The starting design was a nanobody with no reliably predicted position on its target, the nitrogen regulatory protein P-II from Spirochaetales. All structures and binding outcomes described here were computed rather than measured.

Target sequence: MQRVEIISNKSVEDDVTQALEEYVPDILYTKFPLVYGRGGNDRKLGNTTWPEKNFVLVSYIEDEDLPKVQAVMKAIKKKFPGEGIKLFAIKAEEPF

Starting nanobody: QWQLVESGGGLVQAGGSLRLSCTASGFTISNSMNGWYRQTAGNEREWVAFILLFDVTQYADSVKGRFTISRDNAKNTVYLQMNSLKPEDTAVYYCATRVTIDKSRRRYYEYWGQGTPVTVSS

This is the structural model for those sequences.
Amino acid sequence: MQRVEIISNKSVEDDVTQALEEYVPDILYTKFPLVYGRGGNDRKLGNTTWPEKNFVLVSYIEDEDLPKVQAVMKAIKKKFPGEGIKLFAIKAEEPF
Amino acid sequence: QWQLVESGGGLVQAGGSLRLSCTASGFTISNSMNGWYRQTAGNEREWVAFILLFDVTQYADSVKGRFTISRDNAKNTVYLQMNSLKPEDTAVYYCATRVTIDKSRRRYYEYWGQGTPVTVSS
Repeated sequence: MQRVEIISNKSVEDDVTQALEEYVPDILYTKFPLVYGRGGNDRKLGNTTWPEKNFVLVSYIEDEDLPKVQAVMKAIKKKFPGEGIKLFAIKAEEPF
Repeated sequence: QWQLVESGGGLVQAGGSLRLSCTASGFTISNSMNGWYRQTAGNEREWVAFILLFDVTQYADSVKGRFTISRDNAKNTVYLQMNSLKPEDTAVYYCATRVTIDKSRRRYYEYWGQGTPVTVSS
């Protein structure tokens, strides 16, 4: 199974969750709805946008569902090309 | 009434090409998740490719670079262009689509075609 982690700009939170639920309807996830991040494409520090407002979504999925989650996140990135949107996936052992 | 019909399968030599078609009737594919799957005898169905909104595509590693999924919304048809075919690509190919009927209640229908056989000889 895969542990997927989405770290994304808060502005697209609803678009991400709605798309995941639509295209991967059995997906189970835990969301941290407001986190503060350091990073992104603009590395200027000390501006009014620092730190960035993000959310984090974590899900443990079967390996066969990873391509669906990847496809959804590709579609979201295409819709919002200027927003910070990251998907990470790592192998996980089955839960106890 | 609602159905998917695959066509374009057949016998081809290794290194050859085939183009599979999947035409929907009774519903519109433009707002659906469309995919191709394949199955060999005695095995579970294996995912091959997806196409989503904005024509975003995803491929299984085994076909990446050789297969291309595409969609023609005017013809209500999804295609799978299969190039550089190998004997291990021999399978029955199925198209599938998921149509949302009630997003708030998470109600979806999943439609499958009858399958089109592909044989790749060495």

Residues were numbered sequentially along each chain, without an antibody numbering scheme. Each mutant was built on and compared with the baseline, the best design up to that point.

The p.Lys103Arg variant was predicted to bind about as well as the starting design, which remained the baseline. This substitution exchanged one positive side chain for another in CDR3, and the nanobody still could not be placed with confidence.

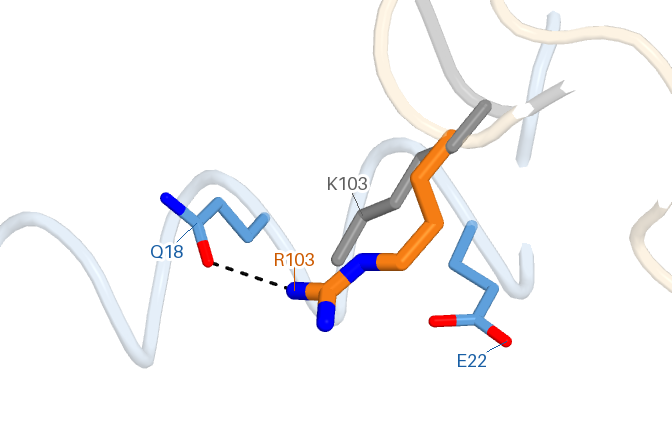
The p.Lys103Arg site, with the old side chain in gray, the new one in orange, and target Gln18 and Glu22 in blue. Throughout, dashed lines are the polar contacts of just the one model drawn; the text counts only contacts that most of the models share.

As a result of p.Leu52Ile/p.Phe54Tyr, predicted affinity was gained, and this mutant became the baseline. The nanobody now took a defined position, with CDR2 against the target's helices. Its Ile52 rested on target Tyr23, Ala71 and Val72, a largely nonpolar patch suited to a branched hydrocarbon. Its Tyr54 lay against target Ala75 and Lys79, hydrogen-bonding to that lysine and, through its own backbone, to target Lys78. Both the altered branching and the added hydroxyl could have helped, but neither was tested alone.

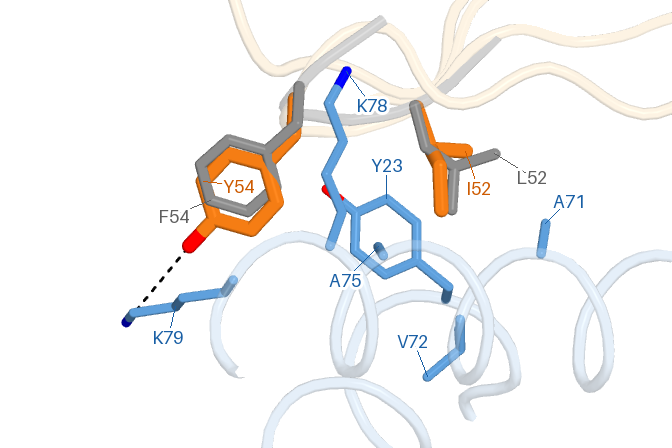
The p.Leu52Ile/p.Phe54Tyr sites with target Tyr23, Ala71, Val72, Ala75, Lys78 and Lys79.

Upon p.Phe50Glu/p.Arg98Met, the complex was predicted to form far less readily, and the pair was discarded. In the baseline, CDR2 Phe50 covered target Pro67, Lys68 and Ala71. CDR3 Arg98 touched target Tyr23 and Pro25 and hydrogen-bonded to that tyrosine's backbone, though it sat near the like charge of target Lys68. The mutant had no dependable placement. Trading an aromatic ring for a carboxylate while removing a hydrogen-bond donor probably outweighed any relief of repulsion.

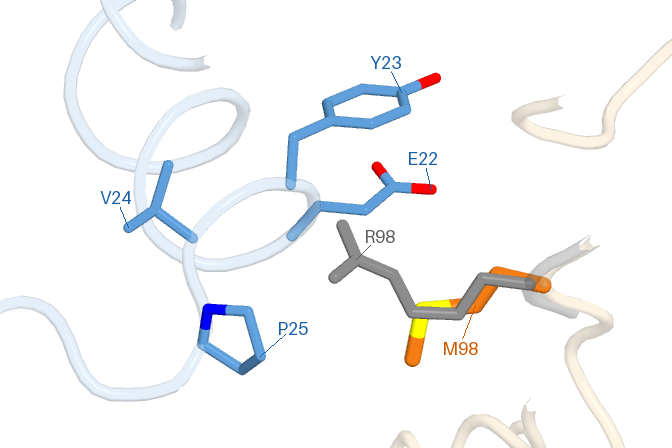
The p.Arg98Met site, overlaid on the earlier design's pose, with target Glu22, Tyr23, Val24 and Pro25.

The p.Asn31Leu variant was essentially no different from the baseline in predicted binding and was not kept. CDR1 Asn31 had hydrogen-bonded through its backbone to target Tyr23, whereas leucine made no lasting contact. Binder Leu53 picked up a backbone bond to the same tyrosine, perhaps compensating, while binder Lys103 lost a salt bridge to target Glu22.

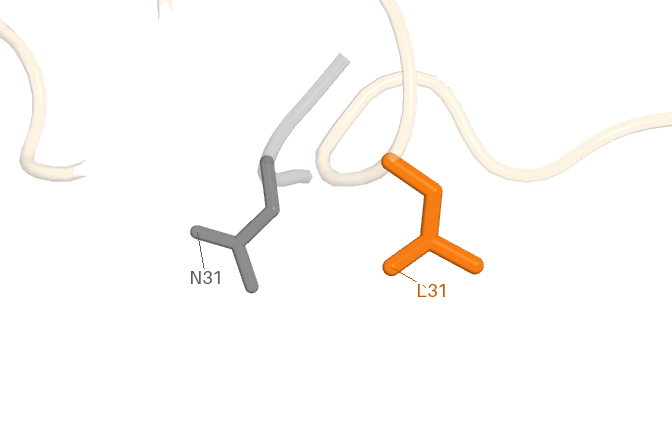
The p.Asn31Leu site, with no target residue near enough to draw.

With p.Leu53Arg, a great deal of predicted affinity was gained, and the substitution joined the baseline. CDR2 Leu53 had offered only nonpolar contact with target Tyr23 and Ala75. Arginine still lay against Tyr23, but added hydrogen bonds to it from both backbone and side chain, plus a salt bridge to target Glu22. Binder Gln58 also gained a hydrogen bond to the backbone of target Pro67. Arginine's hydrocarbon stem and polar tip seemed well matched to a tyrosine, which offers both a ring and a hydroxyl.

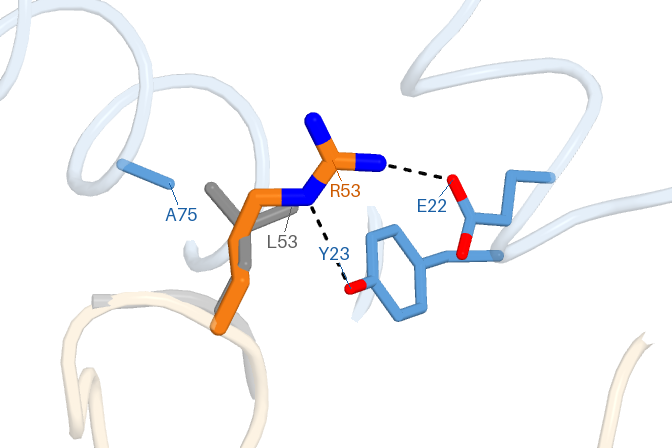
The p.Leu53Arg site with target Glu22, Tyr23 and Ala75.

Upon p.Lys103Arg in this new background, the modelled complex formed about as readily, so lysine stayed. It had made no persistent contact, whereas arginine reached target Glu21 and Glu22. Despite the complementary charges, no salt bridge appeared, which may explain why the extra contact counted for little.

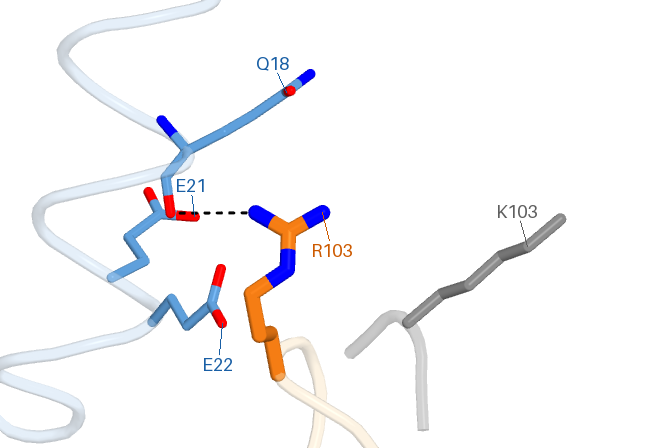
The p.Lys103Arg site with target Gln18, Glu21 and Glu22, the old binder overlaid on the new pose.

The p.Met33Leu variant roughly matched the baseline in computed binding and was set aside. Either side chain at this CDR1 position leaned on target Tyr23 and Lys68, suggesting that the two similarly sized hydrophobes did the same job. New hydrogen bonds, from the binder's Asn31 backbone to target Tyr23 and from binder Thr100 to the target's Glu22 backbone, brought no clear benefit.

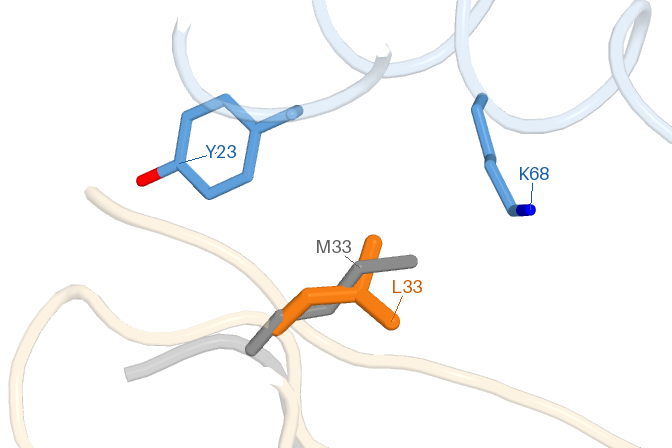
The p.Met33Leu site with target Tyr23 and Lys68.

As a result of p.Arg105Leu, predicted affinity was neither gained nor lost, and the baseline stood. Neither side chain at this CDR3 position consistently met the target, so its charge probably mattered little to the interface.

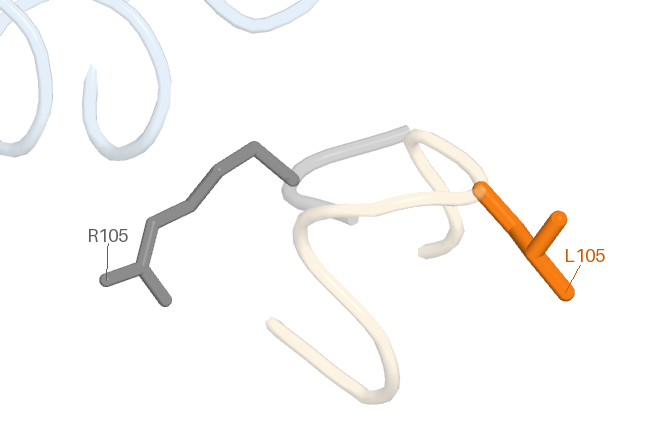
The p.Arg105Leu site, the old binder overlaid on the new pose, with no target residue in range.

Upon p.Ser32Lys, the complex was predicted to form more readily, making this mutant the baseline. CDR1 Ser32 had no regular target partner, and lysine only grazed target Tyr23. Elsewhere, the binder's Asn31 backbone gained a hydrogen bond to that tyrosine and binder Thr100 gained one to the backbone of target Glu22, while binder Arg53 lost its salt bridge. The same two bonds had appeared with p.Met33Leu to no advantage, so the contacts did not readily explain the gain.

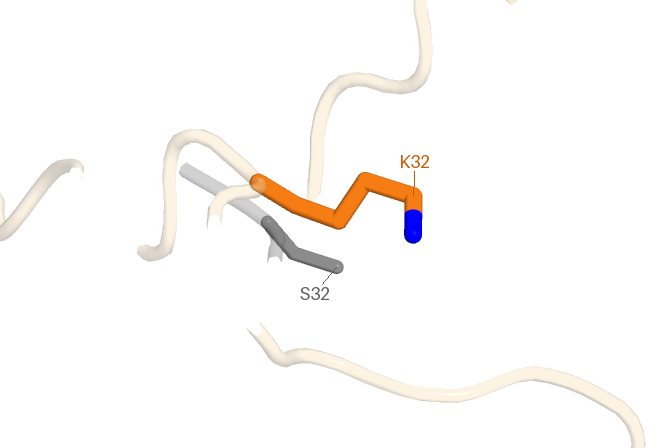
The p.Ser32Lys site, with no target residue near enough to draw.

The p.Ile52Tyr/p.Arg53Leu variant was predicted to be a far weaker binder and was dropped. Binder Ile52 had fitted against target Tyr23 and Ala71, with binder Arg53 hydrogen-bonded to the tyrosine, but the mutant could not be reliably positioned. A bulky ring may have crowded the patch just as the neighbouring polar anchor was removed.

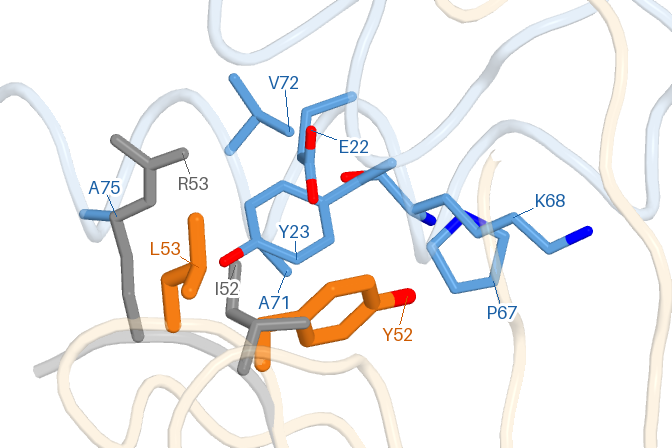
The p.Ile52Tyr/p.Arg53Leu sites, overlaid on the earlier design's pose, with target residues including Tyr23, Ala71 and Val72.

With p.Arg53Leu alone, much predicted affinity was lost, so arginine stayed. Leucine touched target Tyr23 and Ala75 but made neither hydrogen bond, and binder Gln58 lost its bond to target Pro67 and its contact with target Ala71. New contacts from binder Ile52, Tyr54 and Thr57 did not compensate. This mutant still had a defined position, implicating binder Tyr52 in the double mutant's lack of one.

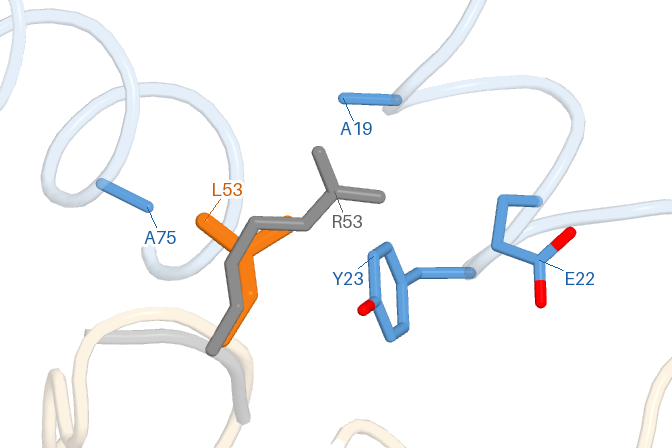
The p.Arg53Leu site with target Ala19, Glu22, Tyr23 and Ala75.

Upon p.Lys103Arg, now alongside binder Lys32, the complex was expected to form about as readily, and the baseline was retained. Arginine touched target Gln18, Glu21 and Glu22, where lysine had held no stable contact. The cost of ordering a long, flexible side chain may have offset the added surface.

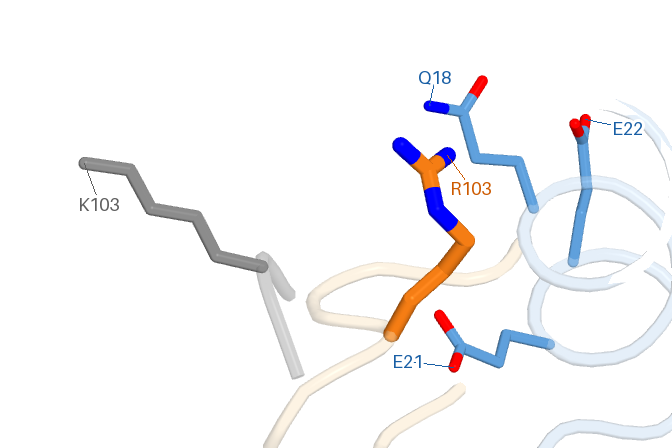
The p.Lys103Arg site beside target Gln18, Glu21 and Glu22, the old binder superimposed on the new pose.

The p.Thr100Pro variant was a weaker predicted binder than the baseline and was rejected. CDR3 Thr100 had rested against target Glu22 and hydrogen-bonded to its backbone. Proline, which has neither a hydroxyl nor a backbone amide hydrogen to donate, kept neither contact, a likely cause of the loss. Binder Arg53 recovered its salt bridge to Glu22 without making up the difference.

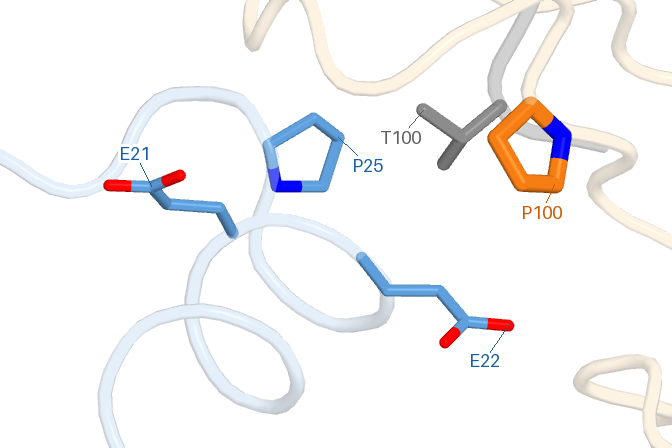
The p.Thr100Pro site with target Glu21, Glu22 and Pro25.

As a result of p.Met33Leu on the current baseline, computed affinity was essentially unchanged, and methionine remained. Leucine again took over the contacts with target Tyr23 and Lys68, suggesting that the sulfur contributed nothing special.

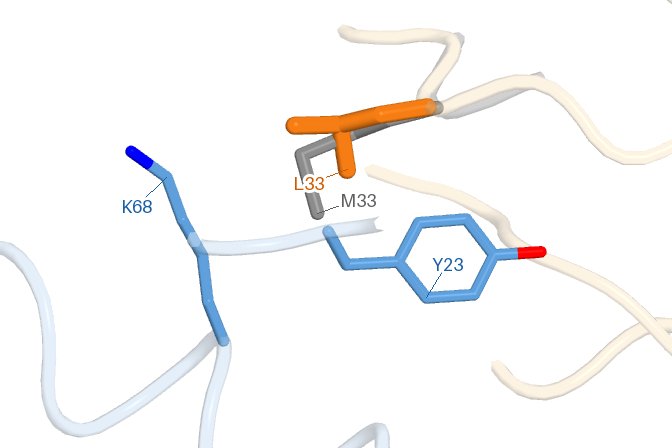
The p.Met33Leu site beside target Tyr23 and Lys68.

Upon p.Arg105Ser, the modelled complex formed about as readily, leaving the baseline in place. Small, polar serine engaged the target no more than arginine or leucine had, consistent with a position outside the interface.

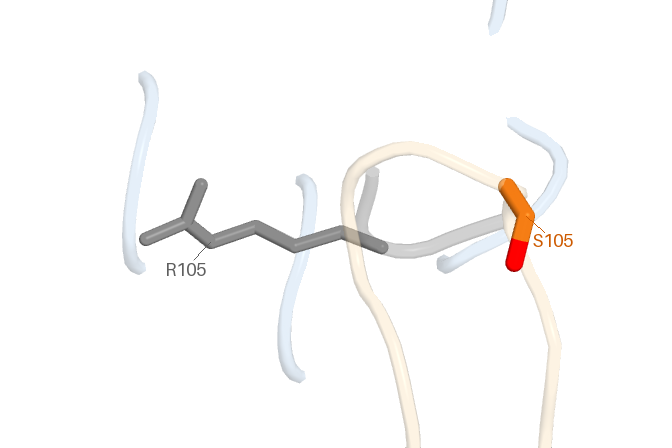
The p.Arg105Ser site, the old binder overlaid on the new pose, with no target residue in range.

The p.Arg53Phe/p.Thr57Ser variant was predicted to bind more weakly and was not carried forward. Phenylalanine spread across target Ala19, Tyr23, Ala75 and Ile76 but lacked arginine's hydrogen bonds. Also in CDR2, Thr57 had just brushed target Lys74, and serine found no steady partner. Binder Gln58 lost its hydrogen bond to that lysine, although binder Ile52 reached target Val72 and binder Thr100 added a bond to target Glu22. This mutant alone could not separate the two substitutions' effects.

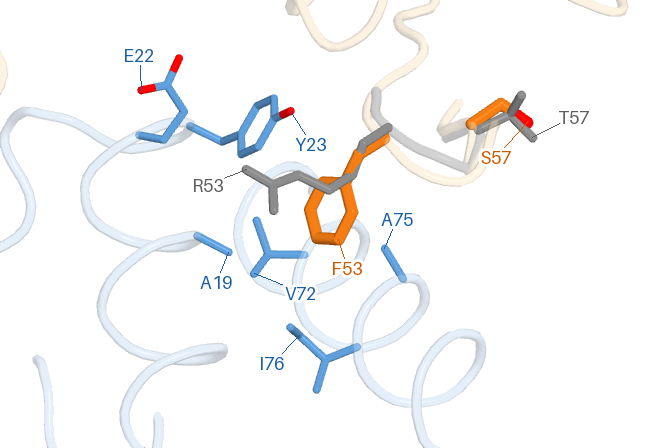
The p.Arg53Phe/p.Thr57Ser sites with target residues including Ala19, Tyr23, Ala75 and Ile76.

As a result of p.Asn31Leu/p.Ile52Arg, predicted affinity fell sharply, and the baseline held. Binder Asn31 and Ile52 had both engaged target Tyr23, but the mutant had no trustworthy placement. Since p.Asn31Leu had been neutral on an earlier baseline, the likelier cause was arginine, which put a large charged group where isoleucine had met the nonpolar surface around target Ala71.

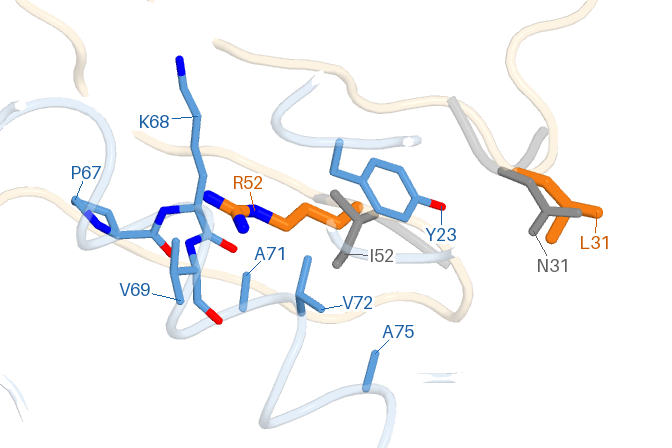
The p.Asn31Leu/p.Ile52Arg sites, overlaid on the earlier design's pose, with target residues including Tyr23, Lys68 and Ala71.

Upon p.Arg53Phe alone, the complex was predicted to form far less readily, and the mutant was discarded. The ring again traded hydrogen bonds for contact with target Ala19, Tyr23, Ala75 and Ile76. Binder Tyr54 left target Ala75, and binder Gln58 lost its bond to target Pro67 and its contact with target Ala71, despite new contacts from binder Ile52 and Thr57. The milder loss when p.Thr57Ser was present suggested that serine had helped the loop accommodate phenylalanine.

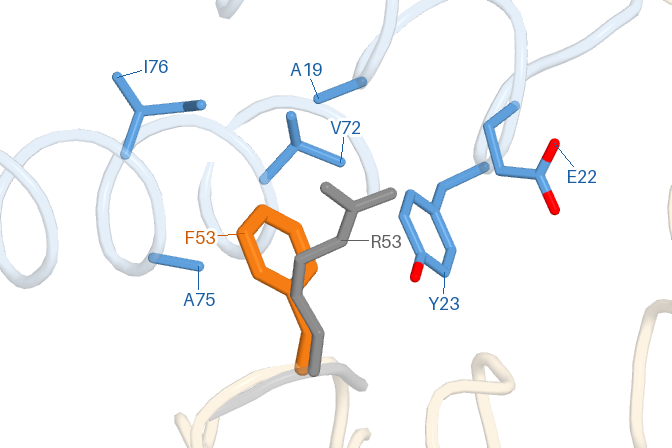
The p.Arg53Phe site with target Ala19, Glu22, Tyr23, Val72, Ala75 and Ile76.

The p.Arg53Ile/p.Arg105Leu variant was a weaker predicted binder and was not adopted. Isoleucine touched target Tyr23 without hydrogen-bonding to it. Binder Phe50 and Val56 came away from target Ala71, binder Ile52 exchanged target Tyr23 for Val72, and the binder's Thr57 backbone bonded to target Lys74. Binder Leu105 made no lasting contact and had earlier been neutral alone, so position 53 was probably responsible.

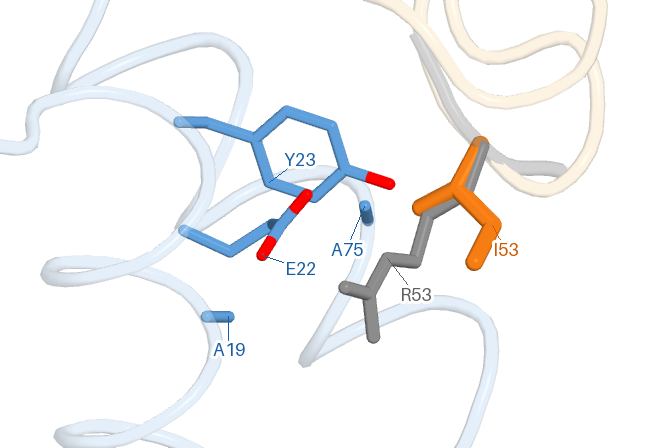
The p.Arg53Ile site with target Ala19, Glu22, Tyr23 and Ala75.

The best design overall carried p.Ser32Lys/p.Leu52Ile/p.Leu53Arg/p.Phe54Tyr. It had a confidently modelled interface and was predicted to bind far better than the start.

Final nanobody: QWQLVESGGGLVQAGGSLRLSCTASGFTISNKMNGWYRQTAGNEREWVAFIIRYDVTQYADSVKGRFTISRDNAKNTVYLQMNSLKPEDTAVYYCATRVTIDKSRRRYYEYWGQGTPVTVSS

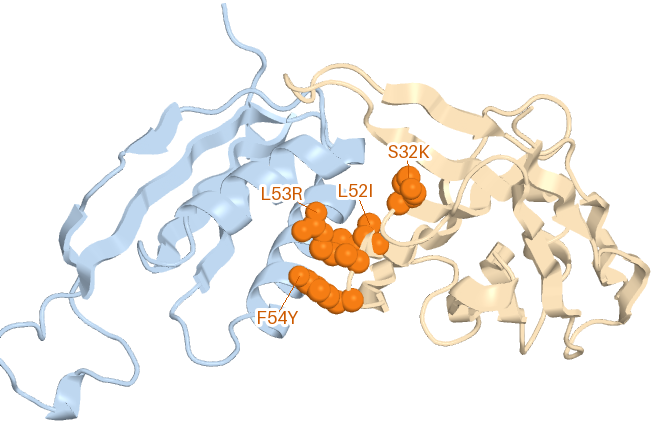
The whole final complex, with the target in pale blue, the binder in pale orange, and side chains that differ from the start as orange spheres.

The predictions favored a binder that surrounded target Tyr23 and laid CDR2 along the target helix from Pro67 to Lys79. The clearest preference was for arginine at binder position 53, apparently for its hydrogen bonds to Tyr23, since its salt bridge proved dispensable. Isoleucine at 52 and tyrosine at 54 were favored as a pair. The binder's hydrophobic Trp47, Phe50 and Val56 covered more of the helix, and its polar Gln58 bonded to target Pro67, Gln70 and Lys74. Around target residues 22 to 25, the binder's Thr100 and Asn31 backbone supplied hydrogen bonds, while its Arg98 and Tyr108 lay against the proline. Lysine was preferred to serine at binder position 32 for unclear reasons, methionine and leucine served equally at 33, and the substitutions at 103 and 105 made little difference.

The predictions argued against hydrophobic replacements at binder position 53, even those touching more of the target, and against proline at 100. On the less direct evidence of double mutants, they also disfavored bulky or charged residues at 52 and the joint replacement of binder Phe50 and Arg98.